A phenylalanine on a loop just ahead of a helix marks this site on a GTP-binding protein from Vibrio, with basic residues and a strand nearby. The binder was a nanobody, numbered here sequentially, as is the target. Nothing was measured in the lab: structures and outcomes all came from computation.

Target: MIKDDRPFHPMRLWEACHQHLTKGVFRSKGFFWFPTRDDVSLLWSQANGNVGLEVTGFWRASVIEDESQNFTIEHKQRLQDKIDSVESRFGDRRCRLTVIGQENEVDNFIDALQACFLNEQELKQWRNGASFEDPWPNKATKLKQHLCY

Starting nanobody: QVQLVESGGGVVQPGRSLRLSCAASGSISSIDVMGWYRQAPGKQRELVASINTDDGSTNYADSVKGRFTISRDNSKNTMYLQMNSLKPEDTAVYYCYAFDLGDSDSDDEPPYGYWGQGTQVTVSS

The nanobody's CDR3 ran from the target's Phe71 and helix residues His75 and Leu79 to the strand at Thr56 and Phe58, while CDR2 met the loop from Ser68 to Asn70. Each variant was compared with the parent sequence, the best design up to that point.

## Variant 1

Taken as a set, Asn59Tyr/Tyr97Met/Gly102Tyr/Asp105Arg appeared to disfavor predicted binding. Tyr102 reached the target's His75 and Arg78, but positions 59, 97 and 105 lost their hydrogen bonds to its Ser68, Phe58 and Lys82, respectively. No single change could be blamed.

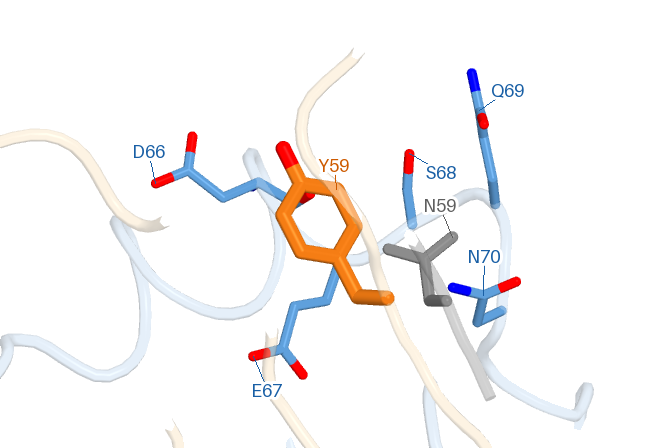
Asn59Tyr beside target Ser68 to Asn70, with the old side chain gray, the new one orange and target residues blue. In every panel, a dashed line is a polar contact in that particular model; only those that persist from model to model count as bonds in the text.

## Variant 2

Carrying Gly102Asp, the binder formed a predicted interaction about as strong as the parent's. This CDR3 position went from grazing the target's Arg78 to forming a salt bridge with it. Losses elsewhere, including binder Val33's packing against target Phe71, may have offset that. The parent stayed.

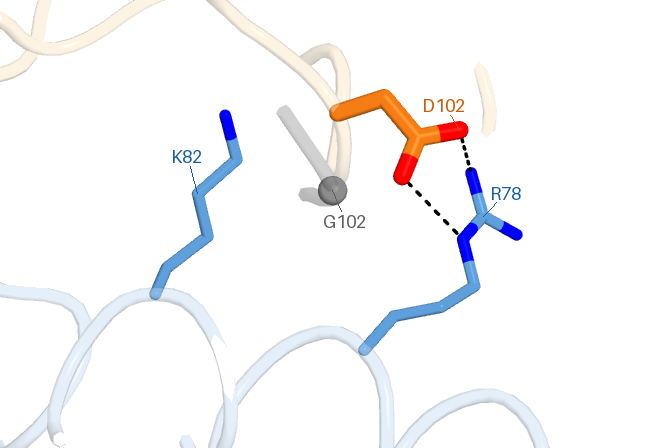
Gly102Asp with target Arg78 and Lys82.

## Variant 3

After Leu101Val, predicted binding tentatively improved. Leucine had touched the target's His75 and Leu79; valine kept both and added Phe71 and Arg78. The shorter, branched side chain probably let CDR3 settle more snugly against the helix. This became the parent sequence.

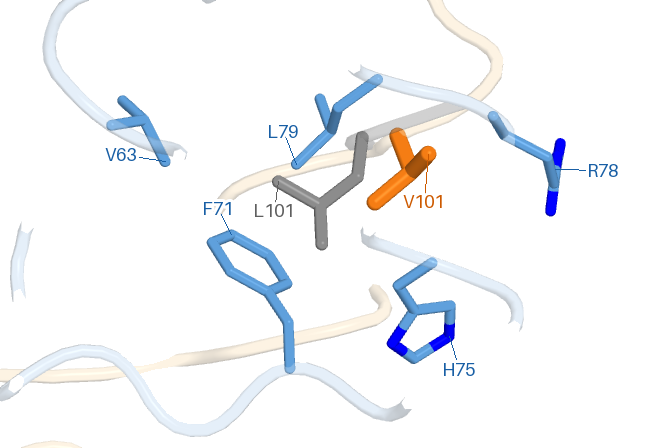
Leu101Val among target Phe71, His75, Arg78 and Leu79.

## Variant 4

Gly113Leu seemed to diminish predicted affinity sharply. The backbone hydrogen bond from CDR3 to the target's Thr56 survived, and leucine added packing on Phe58, so the local contacts did not explain it. Glycine may have allowed a backbone shape that leucine strained.

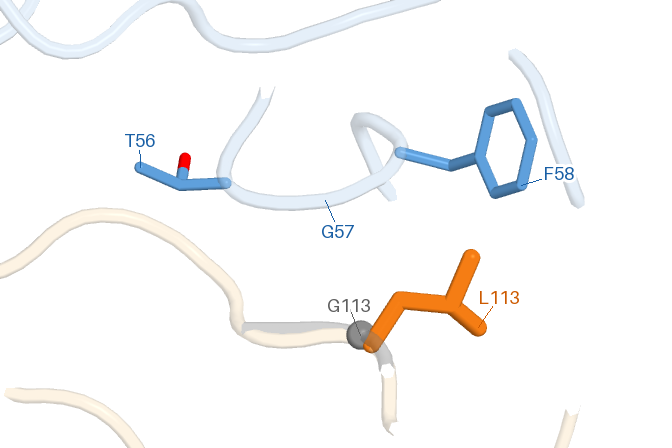
Gly113Leu beside target Thr56, Gly57 and Phe58.

## Variant 5

Taken on its own, Glu109Arg appeared binding-neutral in the prediction and was not kept. Both residues bonded to the target's Arg94 through their own backbone, which probably explains why reversing the charge mattered so little.

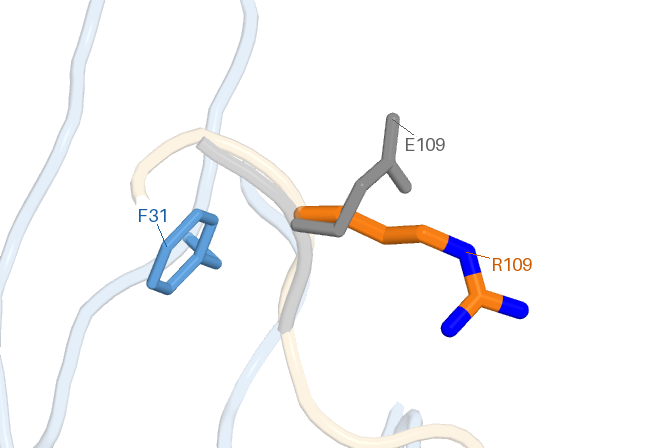
Glu109Arg near target Phe31.

## Variant 6

With Asn59Ile, the modelled interaction was weaker than the parent's. Isoleucine still lay against the target's Ser68 and Asn70, but could not replace asparagine's hydrogen bond to the Glu67 backbone. Tyrosine had also lost a bond to this loop, suggesting that a small polar side chain suited this CDR2 position.

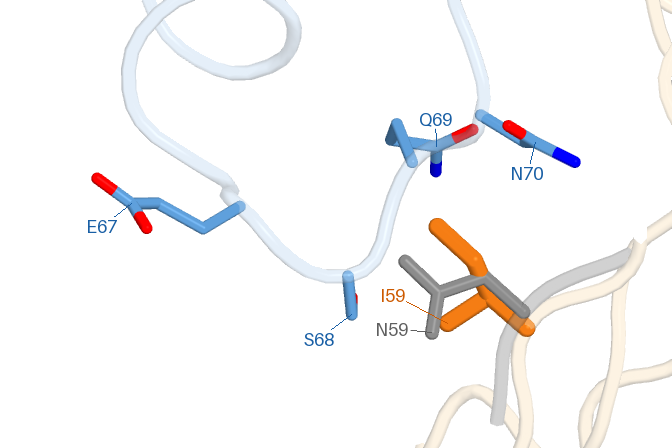
Asn59Ile along target Glu67 to Asn70.

## Variant 7

Predicted binding after Asp107Pro was tentatively better. Aspartate's salt bridges to the target's Arg94 and Arg96 disappeared, while the backbone hydrogen bond to Arg94 remained. The contacts offered no reason for a gain, though proline may have stiffened CDR3 in a useful shape. The change was carried forward.

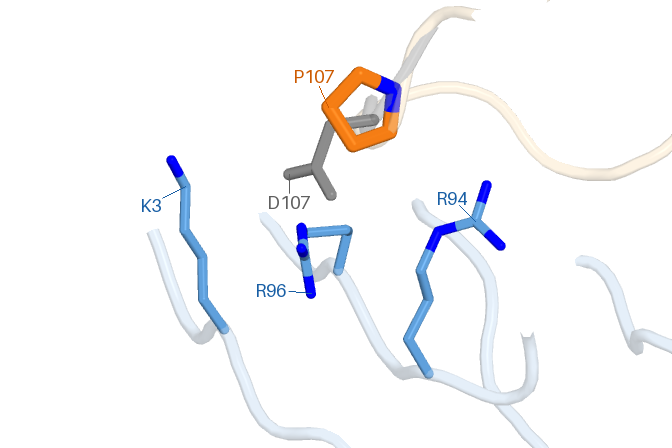
Asp107Pro near target Lys3, Arg94 and Arg96.

## Variant 8

Pro110His seemed to cut predicted affinity heavily. Proline had rested on the target's Phe31 and Thr56, whereas histidine found no stable contact. Losing both that packing and the ring's restraint on CDR3 was a plausible cause.

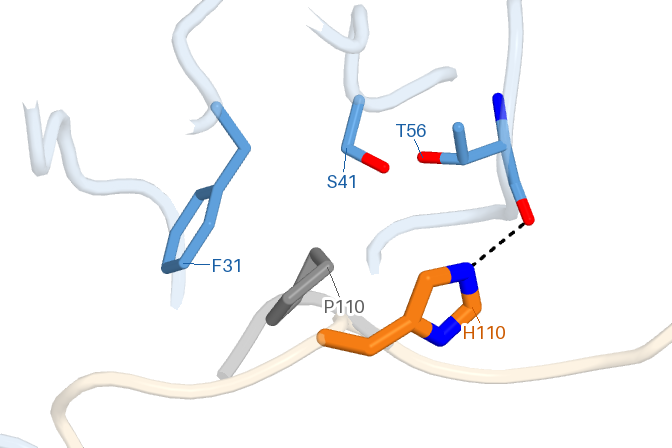
Pro110His near target Phe31, Ser41 and Thr56.

## Variant 9

Together, Asn52Ile/Ser57Tyr/Gly102Ile/Ser106Thr appeared to strongly disfavor predicted binding. In CDR2, Ile52 traded a hydrogen bond to the target's Asn70 backbone for packing on His75, and Tyr57 still bonded to Asn70 while leaning on Thr72 and His75. Ile102 met target Arg78, and position 106 remained peripheral. The added bulk may have crowded the helix, but no change was isolated.

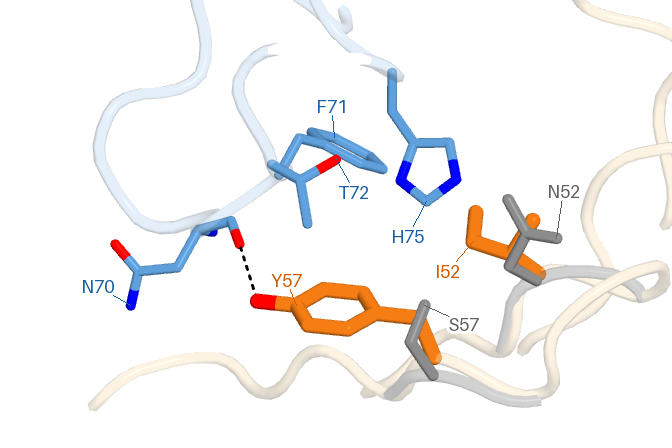
Ser57Tyr and Asn52Ile near target Asn70, Thr72 and His75, with the old binder laid onto the new pose.

## Variant 10

Carrying Val101Phe, the binder was predicted to hold the target less tightly than the parent did. The ring touched the same target residues as valine: Phe71, His75, Arg78 and Leu79. Binder Leu47 and Ser50 lost contact with target Ser68, so in this pose the ring may have nudged the nanobody aside.

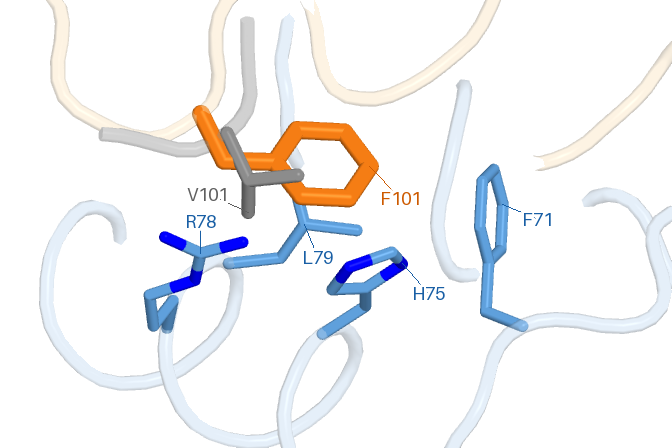
Val101Phe among target Phe71, His75, Arg78 and Leu79.

## Variant 11

After Phe99Met/Val101Phe/Ser104Gly/Pro111Val, computed binding tentatively improved, and the pose shifted. Met99 kept the target's Val63 and Phe71 and swapped Leu79 for Leu143. Phe101 packed on target Phe71, His75 and Leu79, its backbone bonding to Arg60, while Gly104 made no lasting contact.

Position 111 moved its backbone pairing from the target's Gly57 to Phe58, with valine packing on Phe58, Arg60 and Val63. Unlike proline, valine has a backbone NH to offer a strand. Phe101 had hurt alone, so its value apparently depended on context. All four changes entered the parent sequence, with the credit shared.

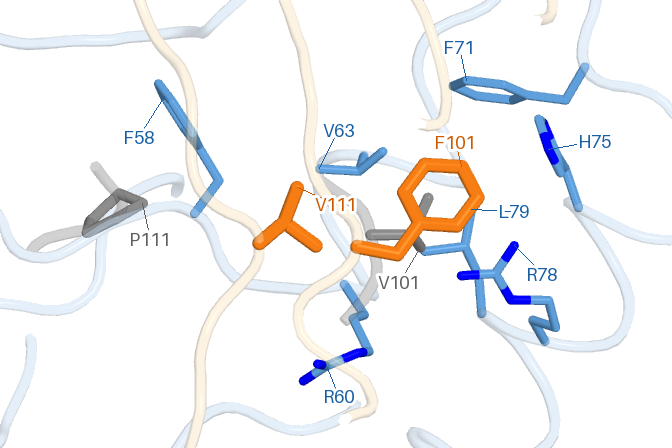
Pro111Val and Val101Phe near target Phe58, Arg60, Phe71 and His75, with the old binder laid onto the new pose.

## Variant 12

Met99Leu/Phe101Ile/Pro107Ala/Val111Asn seemed to reduce predicted affinity drastically. The complex could not be modelled reliably, leaving no new contacts to interpret. Reshaping the residues that had covered the target's Val63 and Phe71, making position 111 polar and removing a proline could each have contributed.

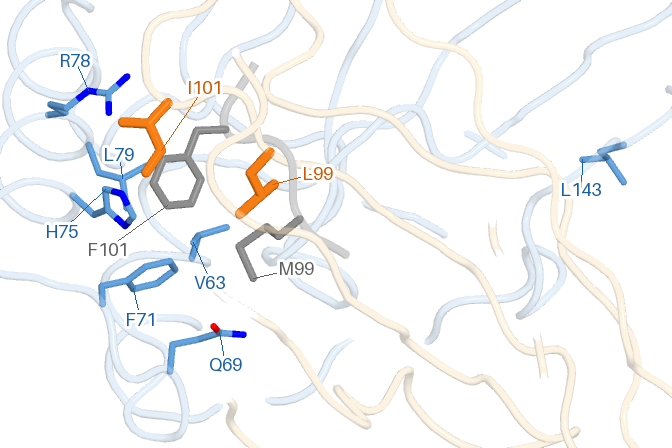
Phe101Ile and Met99Leu with target Val63, Phe71, His75 and Leu143.

## Variant 13

By itself, Phe101Leu appeared to disfavor modelled binding. Leucine kept the backbone bond to the target's Arg60 and the packing on His75 and Leu79, but missed Phe71, just as in the starting design. In the shifted pose, the aromatic ring probably filled this patch better.

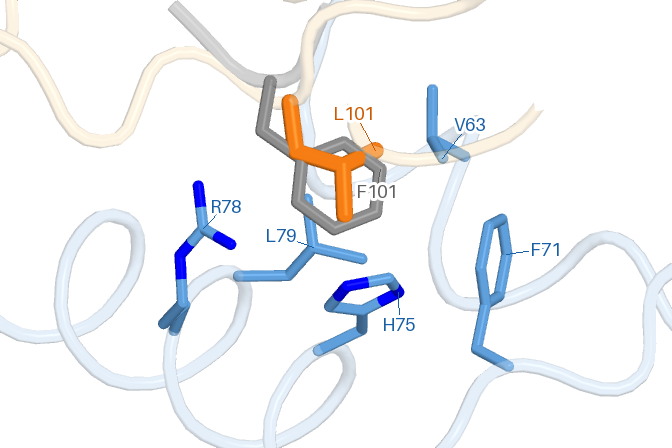
Phe101Leu among target Phe71, His75 and Leu79.

## Variant 14

With Thr53Ser, the predicted interaction roughly matched the parent's. Either CDR2 residue only brushed the target's His75, so the missing methyl group probably had little to do there. Threonine stayed.

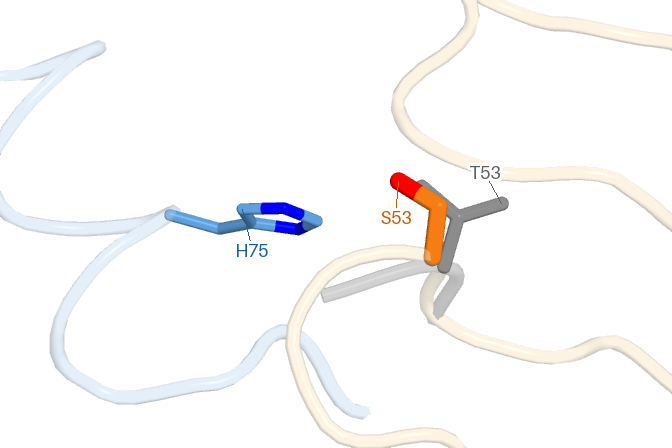
Thr53Ser near target His75.

## Variant 15

Following Asp32Ser/Ser50Asn/Asp55Gln/Pro110Leu, predicted binding was tentatively reduced. In CDR1, Ser32 gave up the salt bridge to the target's Arg78. Asn50 still bonded to target Gln69, and Gln55 stayed at the rim. Leu110 spread beyond the target's Thr56 and Gly57 to Ser41, Phe58 and Trp59, but binder Val111 lost its packing on Phe58. The cost could not be assigned to one change.

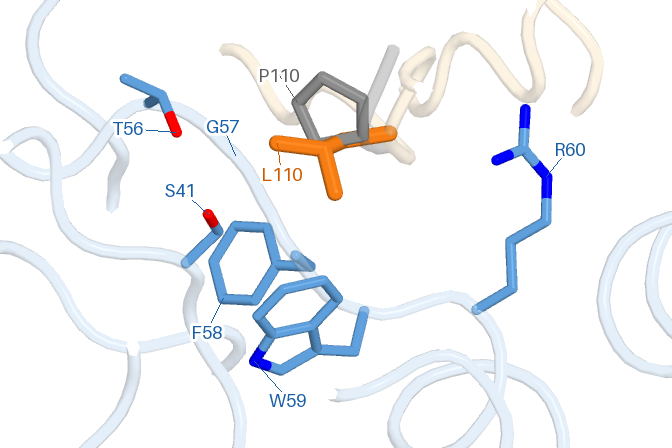
Pro110Leu beside target Ser41 and Thr56 to Arg60.

## Variant 16

Pro110His, now in the shifted pose, seemed to diminish predicted affinity. Histidine kept the target's Thr56 and Gly57, added Phe31 and Trp59, and hydrogen-bonded to Ser41. Since it fared worse with or without contacts, proline's value probably lay in shaping CDR3.

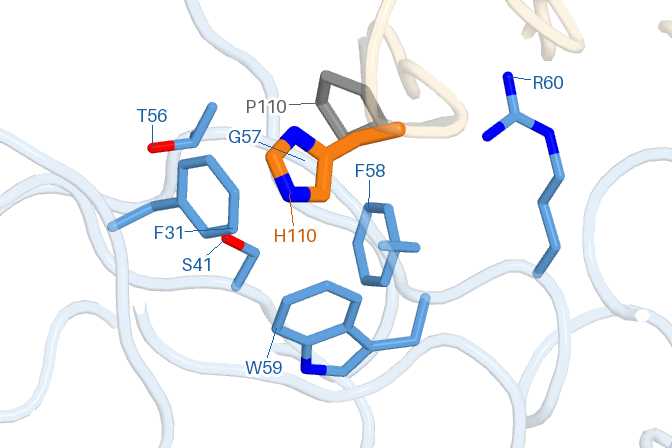
Pro110His with target Phe31, Ser41, Thr56 and Trp59.

## What the target wants

Variant 11 was the best design, with a confidently modelled interface and far better predicted binding than the start. Overall it carried Phe99Met/Leu101Phe/Ser104Gly/Asp107Pro/Pro111Val.

Final nanobody: QVQLVESGGGVVQPGRSLRLSCAASGSISSIDVMGWYRQAPGKQRELVASINTDDGSTNYADSVKGRFTISRDNSKNTMYLQMNSLKPEDTAVYYCYAMDFGDGDSPDEPVYGYWGQGTQVTVSS

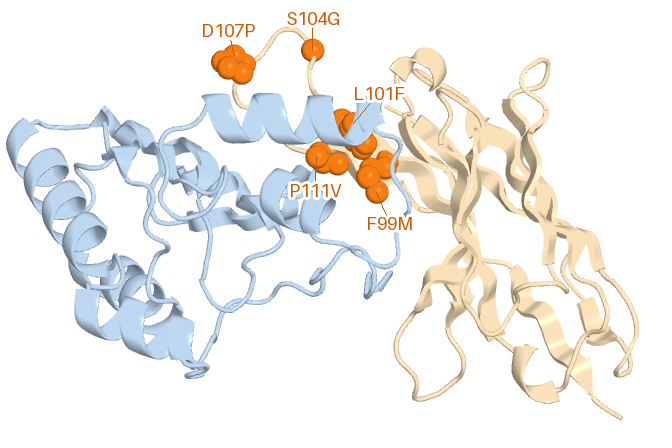
The whole final complex, with the target pale blue, the binder pale orange and side chains that differ from the start as orange spheres.

The predictions favored hydrophobic CDR3 residues over the target's Phe58, Val63, Phe71 and Leu79: Met99, Phe101 and Val111 as a set, or valine at 101 in the earlier pose. They also favored proline at 107 and 110 and glycine at 113, probably for loop shape. Asn59 suited the target's Ser68 loop, and the best design kept binder Asn52 bonded to target Asn70 and binder Asp32 paired with target Arg78, though neither was tested alone.

The changes to avoid were leucine at 101 or 113, histidine at 110 and isoleucine at 59. Charge changes at 102 and 109 bought nothing, and extra contacts often failed to improve predicted binding.